# A helical minibinder against a bacterial S33 serine aminopeptidase domain

The surface covered by this binder combined a helix bearing exposed aliphatic side chains, glycine-containing loops and patches rich in arginine. It belonged to a bacterial serine aminopeptidase S33 domain-containing protein, which the 63-residue minibinder met with two helices. All structures were computed rather than measured, and each outcome came from comparing predicted interfaces.

Target sequence: MENAGYDPFVRGRFPVGVRTIQALDKARGRLFPCEIWYPEAAQPETWPLILFSHHSGGHRRAATFLTTHLCSHGYVVAALDHSEVVAPELARKDGETAEQRAARADAWIASRVPDIHFLLNYLLESEAHLDPARIGLVGHSFGGWTVLEATAAEPRGGAVVALAPGGASNPRPGILQLKLTFAWGRDVPTLYLVAENDTPLPLSGMYELFERTPATKQMVVLRRADHLHFIDNVEQEHEKVRAILLTAELAKMAEEMRPIAELCSGEQAHLFVRGLTLCHMDAVLKGHQEAQRFLSGDIQGELAARGVDAFLHQP

Starting binder sequence: GEAEIRLEIRGLERLMAYAKMLIRQVRDDADDPEDEDTVHDVNLIFFTLDILEFHSSMLQAML

Modelled complex:
Amino acid sequence: MENAGYDPFVRGRFPVGVRTIQALDKARGRLFPCEIWYPEAAQPETWPLILFSHHSGGHRRAATFLTTHLCSHGYVVAALDHSEVVAPELARKDGETAEQRAARADAWIASRVPDIHFLLNYLLESEAHLDPARIGLVGHSFGGWTVLEATAAEPRGGAVVALAPGGASNPRPGILQLKLTFAWGRDVPTLYLVAENDTPLPLSGMYELFERTPATKQMVVLRRADHLHFIDNVEQEHEKVRAILLTAELAKMAEEMRPIAELCSGEQAHLFVRGLTLCHMDAVLKGHQEAQRFLSGDIQGELAARGVDAFLHQP
Amino acid sequence: GEAEIRLEIRGLERLMAYAKMLIRQVRDDADDPEDEDTVHDVNLIFFTLDILEFHSSMLQAML
């Protein structure tokens, strides 16, 4: 007898289609490249929608290990290049004063939640076969802040996954000073996936954000992981940043950033992120009972069985 | 003290110059610097450069 258990870590049954569209926001005069991952099914179906918000310096394809996995399990997934990527008036300029740089940062921050509102409206108007009652948000770093902040002002969001989000009171110097309102007024189940050794966004800040979250919530901490364990090409991207920081005699961040050989692998991080993100979306957006049992069960043991060392934050 | 802050600012300025040089090098080495793969390679260096620039601005404001 075959015992077909729920396993959110394995690829789903749907082939994954991908297309790029150009979404024009007439109100702000911005043209957004948007990636859409869609399940290829023999018959028309109505799909839940997940929006992914990328980190600072990222792009719509920053986490394809995640977006393709979600899609293979029967989600339409979309991500745009955020305003700071596409709008010339938000671009870095040579010779900026400190005041100009601060104003640019403020404009980047102010654009993020409107980008989410725009994309959601655009897709629900332009794409057939989306279920407007089943919408999830997932974001990394600045994008994690974006999806948490959007939840206060975007009532259609029904589930949130925050990957090492910004917005705590203790970021390393130089990191954008982001603030979260948490004025949600409703219960939006929220999953935090965070890194134990996050260099720019220390773990204690993640505990701060978790405590402040006014909803049904859970946090899982990936051991021996840093900030970039949530994107494609973990090893390469981590060491690229680390190499830059190591050239300075005075860069204390470089001394605190562990070499990738001392951290968990990108493959281990990808299992952690894609499996738990999918499980949360299945539990909340699909009412999937096996996913709900997984999240209330021995998550640490299930991860350990797959070679992933993590622990649940228990306040 | 003030002397320690000035020393840290000079270190950050050297890192910023190095990051800018790396961006130029990646673009110069590319057959098409507007190719999406090249843009992606540069984006993480830009992320690091932003951190350095904001950190320097914070320290300068303390003087």
């Amino acid at each position: 007898m075959e015992n077909a258990g729920y396993d959110p870590f394995v690829r789903g049954r749907f082939p994954v289609g991908v297309r790029t569209i150009q979404a024009l926001d007439k109100a702000r005069g911005r043209l957004f490249p948007c990636e859409i991952w869609y399940p290829e099914a023999a018959q028309p179906e109505t799909w839940p929608l997940i929006l992914f918000s990328h980190h600072s310096g990222g792009h719509r394809r920053a986490a394809t290990f995640l977006t393709t996995h979600l899609c293979s399990h029967g989600y339409v997934v979309a991500a745009l290049d955020h305003s700071e990527v596409v709008a010339p008036e938000l671009a870095r300029k040579d010779g900026e004063t400190a005041e100009q740089r601060a104003a640019r940062a403020d404009a980047w921050i102010a654009s993020r939640v409107p980008d989410i509102h725009f994309l959601l409206n655009y897709l629900l108007e332009s794409e057939a076969h989306l279920d407007p009652a089943r919408i999830g948000l997932v974001g990394h770093s600045f994008g994690g802040w974006t999806v948490l902040e959007a939840t206060a002002a975007e009532p259609r969001g029904g589930a949130v996954v925050a990957l090492a989000p910004g917005g705590a009171s203790n970021p390393r110097p130089g990191i954008l000073q982001l603030k979260l309102t948490f004025a949600w007024g409703r219960d939006v189940p929220t999953l935090y996936l965070v890194a134990e050794n996050d260099t720019p966004l220390p773990l204690s800040g993640m505990y701060e954000l978790f405590e402040r979250t006014p909803a049904t919530k859970q946090m899982v901490v990936l051991r021996r992981a840093d900030h970039l364990h949530f994107i494609d090409n973990v090893e390469q991207e981590h060491e690229k940043v680390r190499a830059i920081l190591l050239t300075a005699e005075l860069a204390k961040m470089a001394e605190e950033m562990r070499p990738i050989a001392e951290l968990c692998s990108g493959e281990q991080a990808h299992l952690f992120v894609r499996g738990l993100t999918l499980c949360h979306m299945d539990a909340v957006l699909k009412g999937h009972q096996e996913a709900q049992r997984f999240l209330s069960g021995d998550i640490q043991g299930e991860l350990a069985a797959r070679g992933v060392d993590a622990f649940l934050h228990q306040p | 003290g003030e002397a320690e802050i000035r020393l840290e600012i000079r270190g950050l300025e050297r890192l910023m110059a190095y990051a800018k040089m790396l961006i130029r090098q990646v673009r110069d080495d590319a057959d098409d610097p507007e190719d999406e793969d090249t843009v992606h390679d540069v984006n993480l260096i830009f992320f690091t450069l932003d951190i350095l620039e904001f950190h320097s601005s914070m320290l300068q404001a303390m003087l």

The binder's first helix lay along the target segment from Ile244 to Leu250. Its second ran from the target's Arg60 and Arg61, past Gly57, to Arg101 and the loop around Gly174. Each variant was made from, and compared with, the best design so far, called the parent.

## The first helix and the target's Ile244

The change L15A, in the first helix, was predicted to improve binding greatly. The binder's Leu15 had rested against the target's Leu245 and Ala248, whereas Ala15 met Ile244 and Ala248. Nearby, binder Arg14 gained hydrogen bonds to the target backbone at Thr247 and Ala248, and binder Tyr18 reached Ala243. The small methyl group probably let the helix settle more snugly, outweighing losses that included the salt bridge from binder Asp41 to target Lys240. This variant became the parent.

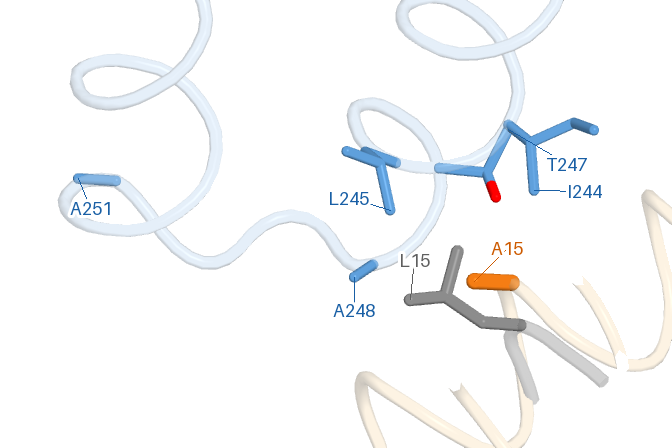
L15A beside target Ile244, Leu245 and Ala248, with the old side chain in gray, the new one in orange and target residues in blue. These views use one predicted model apiece and draw its polar contacts as dashes; some don't hold up in repeat predictions, and the text doesn't count them.

## Between the target's Arg101 and Gly174

Pairing F54N with A61D, both late in the second helix, left predicted binding about the same. The ring of Phe54 had lain against the target's Arg101, Ala102 and Gly174, while Asn54 hydrogen-bonded to Arg101 and the Gly174 backbone. Position 61 made no lasting contact as either residue. The parent was retained.

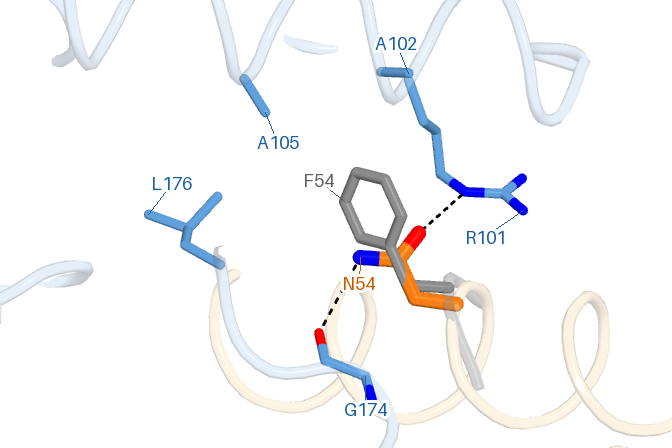
F54N with target Arg101, Ala102 and Gly174.

On its own, F54N was neither favored nor disfavored by the calculation. The amide formed the same hydrogen bonds, which suggested that polar contacts could roughly replace aromatic packing at a site offering both an arginine and accessible backbone. The comparison also implied that A61D had mattered little. Phe54 stayed.

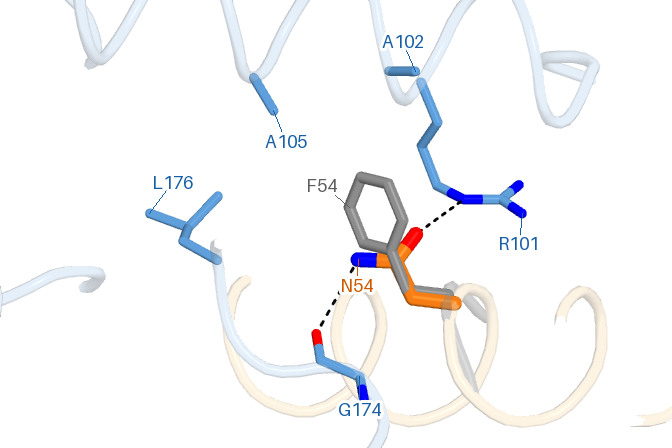
F54N among target Arg101, Ala105, Gly174 and Leu176.

## Polar contacts at the target's Thr247 and Arg60

A variant combining R14L in the first helix with E36D in the second was expected to reduce affinity. Leucine could not reproduce the hydrogen bonds from Arg14 to the target backbone, and only grazed Thr247. Asp36, a methylene shorter than glutamate, kept the salt bridge to target Arg60 but lost that to Arg61. Either loss could have been responsible on this evidence, and neither change was kept.

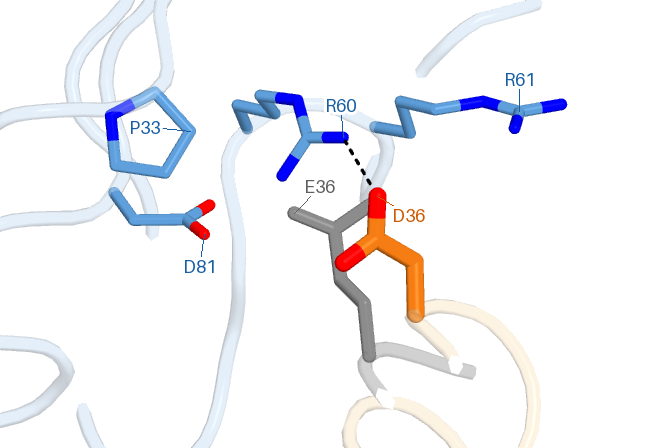
E36D near target Arg60, Arg61 and Asp81.

## Along the second helix

Together, L44F and F46A, midway along the second helix, were favored by the calculation. Leu44 had touched the target's Glu237 and Val241; Phe44 kept these neighbors and also reached His55, Leu228 and Lys240. Ala46 gave up most of the contact that Phe46 had made with target Arg92. Fuller occupation of the recess around position 44 was a plausible source of the gain, although the changes were not tested separately. Both passed into the new parent.

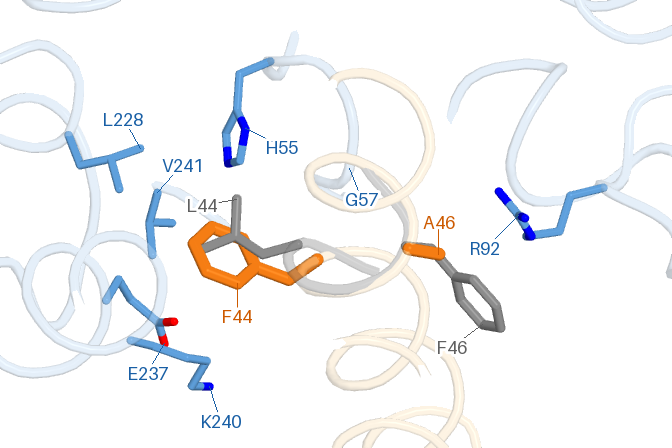
L44F and F46A with target His55, Arg92, Leu228, Glu237, Lys240 and Val241.

The next variant, H40N with S57D, was expected to enhance affinity. Toward the end of the second helix, Asp57 replaced the serine's hydrogen bond to target Arg101 with a salt bridge and also touched Ala98. Near its start, Asn40 remained against target His59 but lacked the histidine's hydrogen bond to Asp81. Binder Phe47 and Asp50 gained contact with target Trp108, while binder Glu53 lost its salt bridge to Arg101. A carboxylate seemed well suited to this basic patch, but the credit belonged to the pair, and both were carried forward.

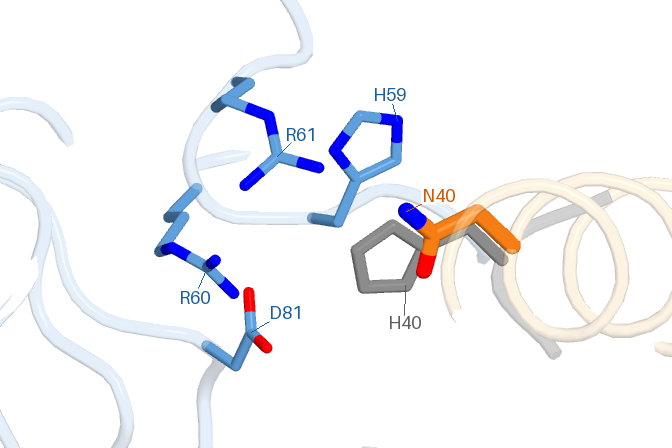
H40N beside target His59 and Asp81.

## The edges of the interface

Shortening an acidic side chain early in the first helix, E8D, made no appreciable difference to predicted binding. Glu8 had only brushed the target's Leu250, and Asp8 lay against it. A carboxylate has little to gain from a hydrocarbon neighbor, which may explain the result. The parent stood.

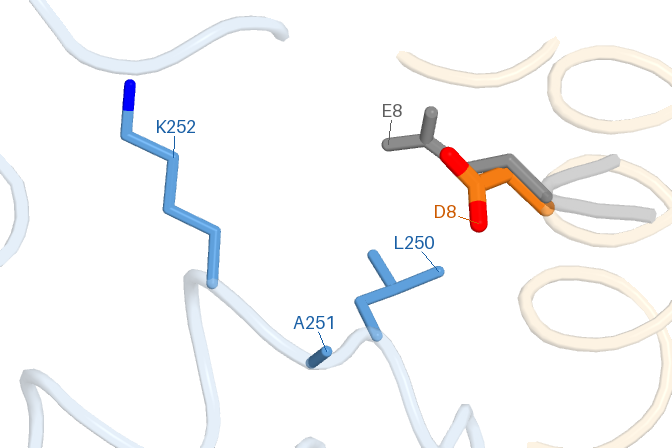
E8D near target Leu250, Ala251 and Lys252.

With L7V in the first helix and E36Q in the second, expected affinity was essentially unchanged. Neither Leu7 nor Val7 engaged the target consistently. Neutral Gln36 lost the salt bridges to target Arg60 and Arg61, but also removed a negative charge from beside Asp81, and binder Asn40 gained a hydrogen bond to target His59. These effects may have cancelled, or the bridges may have been worth little. Neither change was adopted.

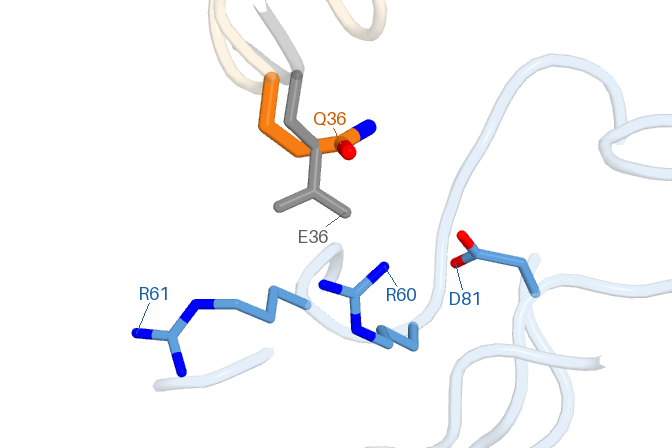
E36Q with target Arg60, Arg61 and Asp81.

The calculation was indifferent to E53I, in the second helix. Glu53 had formed a salt bridge with target Arg92 while lying close to the like charge of Glu96. Isoleucine removed attraction and repulsion alike and still leaned on Arg101, although binder Asp50 lost its bridge to target Arg104. The mixed charges of this site apparently made the exchange an even one, and Glu53 remained.

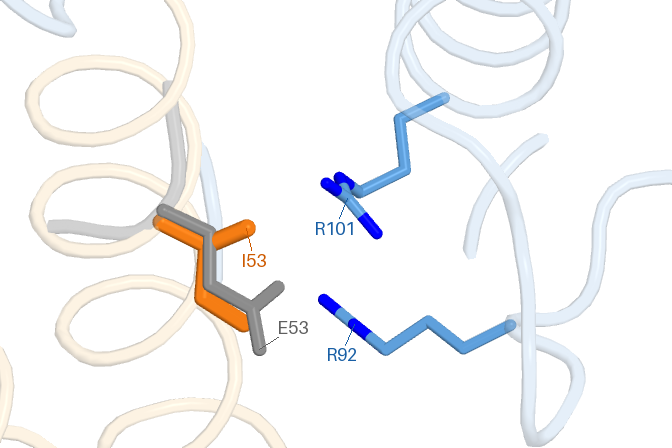
E53I beside target Arg92 and Arg101.

## The target's glycine loops and Trp108

Adding hydroxyls to aromatic rings of the second helix, through F47Y and F54Y, was predicted neither to improve nor to impair binding. Tyr47 stayed on the target's Ser56 and Gly57, and Tyr54 on Arg101 and Gly174, but both lost touch with Trp108. The hydroxyls found no hydrogen-bond partner on the target, and the remaining ring contacts seemed sufficient. The parent kept its phenylalanines.

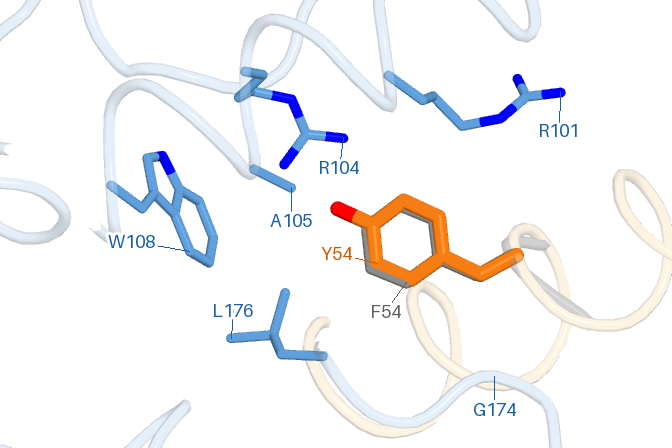
F54Y among target Arg101, Trp108 and Gly174.

For F47H with I51L, a helical turn apart, predicted binding was close to that of the parent. His47 lost target Trp108 but still covered Ser56 and Gly57, adding a hydrogen bond to Ser56. Leu51 retained the isoleucine's contact with target Ile175 but not with Gly174. The new polar bond may have offset the reduced packing. The variant was set aside.

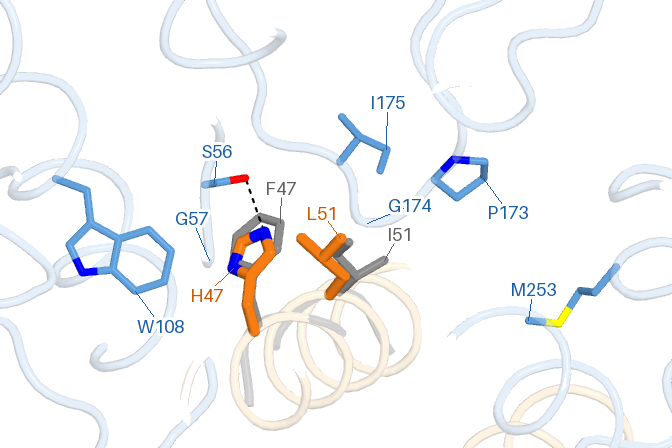
F47H and I51L with target Ser56, Gly57, Trp108, Gly174 and Ile175.

The combination of E8Y in the first helix and F47P in the second was disfavored by the calculation. Tyr8 had no persistent partner, whereas Glu8 had skimmed target Leu250. Pro47 touched target Gly57 but no longer Ser56 or Trp108. Proline lacks both a flat ring face and the amide hydrogen that sustains a helix, so it was the likelier cause, though it was not tested alone. The parent was unchanged.

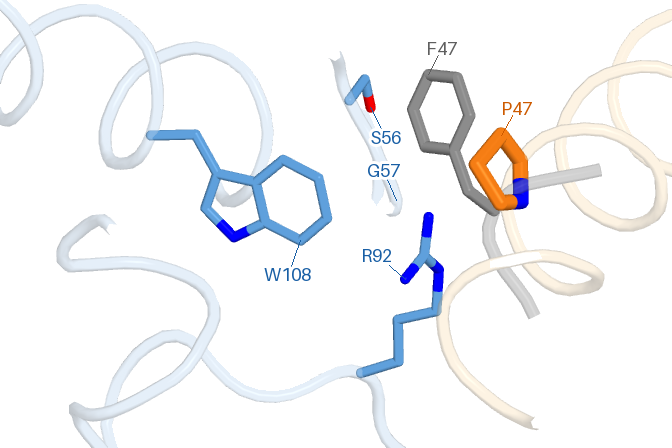
F47P near target Ser56, Gly57 and Trp108.

## Beside the target's Arg61 and Lys240

Made singly, E36D had little effect on expected affinity and was not retained. Asp36 again held target Arg60 and released Arg61, and the outcome agreed with the earlier tolerance of glutamine here. It also pointed to R14L as the probable liability when the two were paired, with the caveat that the parent had since changed.

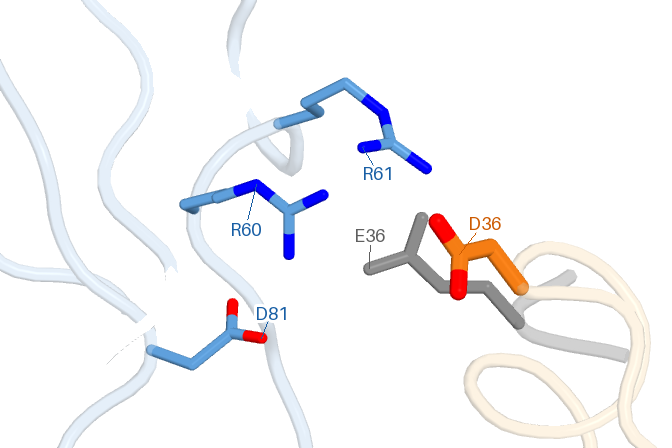
E36D beside target Arg60, Arg61 and Asp81.

L7K in the first helix and I45V in the second together left predicted binding much as it was. Lys7, like the leucine, had no settled contact with the target. Ile45 had rested on target Lys240, while the smaller Val45 made only glancing contact with Lys240 and Ile244. Both positions appeared peripheral, and the parent was kept.

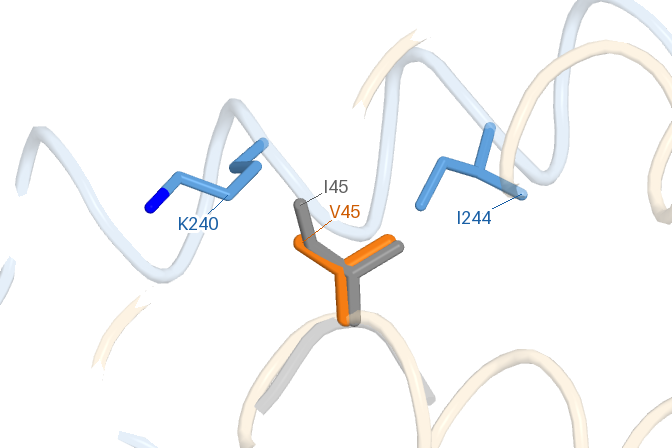
I45V with target Lys240 and Ile244.

## The interface as a whole

The best design carried L15A, H40N, L44F, F46A and S57D, and was predicted to bind far better than the starting design, with a confidently modelled interface.

Final binder sequence: GEAEIRLEIRGLERAMAYAKMLIRQVRDDADDPEDEDTVNDVNFIAFTLDILEFHSDMLQAML

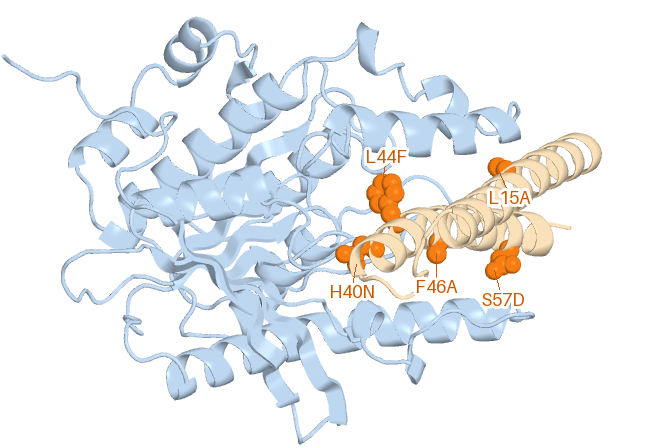
The final complex, with the target in pale blue, the binder in pale orange and side chains that differ from the start as orange spheres.

On the binder's first helix, the predictions most clearly favored a small side chain at position 15, against target Ile244 and Ala248. Less directly, they favored arginine at 14, within reach of the target backbone or Glu249. On the second helix, they favored a large aromatic at 44, among target His55, Leu228 and Val241, and a carboxylate at 57 facing Arg101, although these were assessed only alongside Ala46 and Asn40, respectively.

Phenylalanine, tyrosine and histidine all served at binder position 47, suggesting a preference for a flat ring over target Ser56 and Gly57. Position 54 accepted a ring or a hydrogen-bonding amide, and positions 7, 36 and 53 appeared permissive. The predictions argued against leucine's bulk at 15 and, more tentatively, against an aliphatic replacement for Arg14 or a proline within the second helix at 47.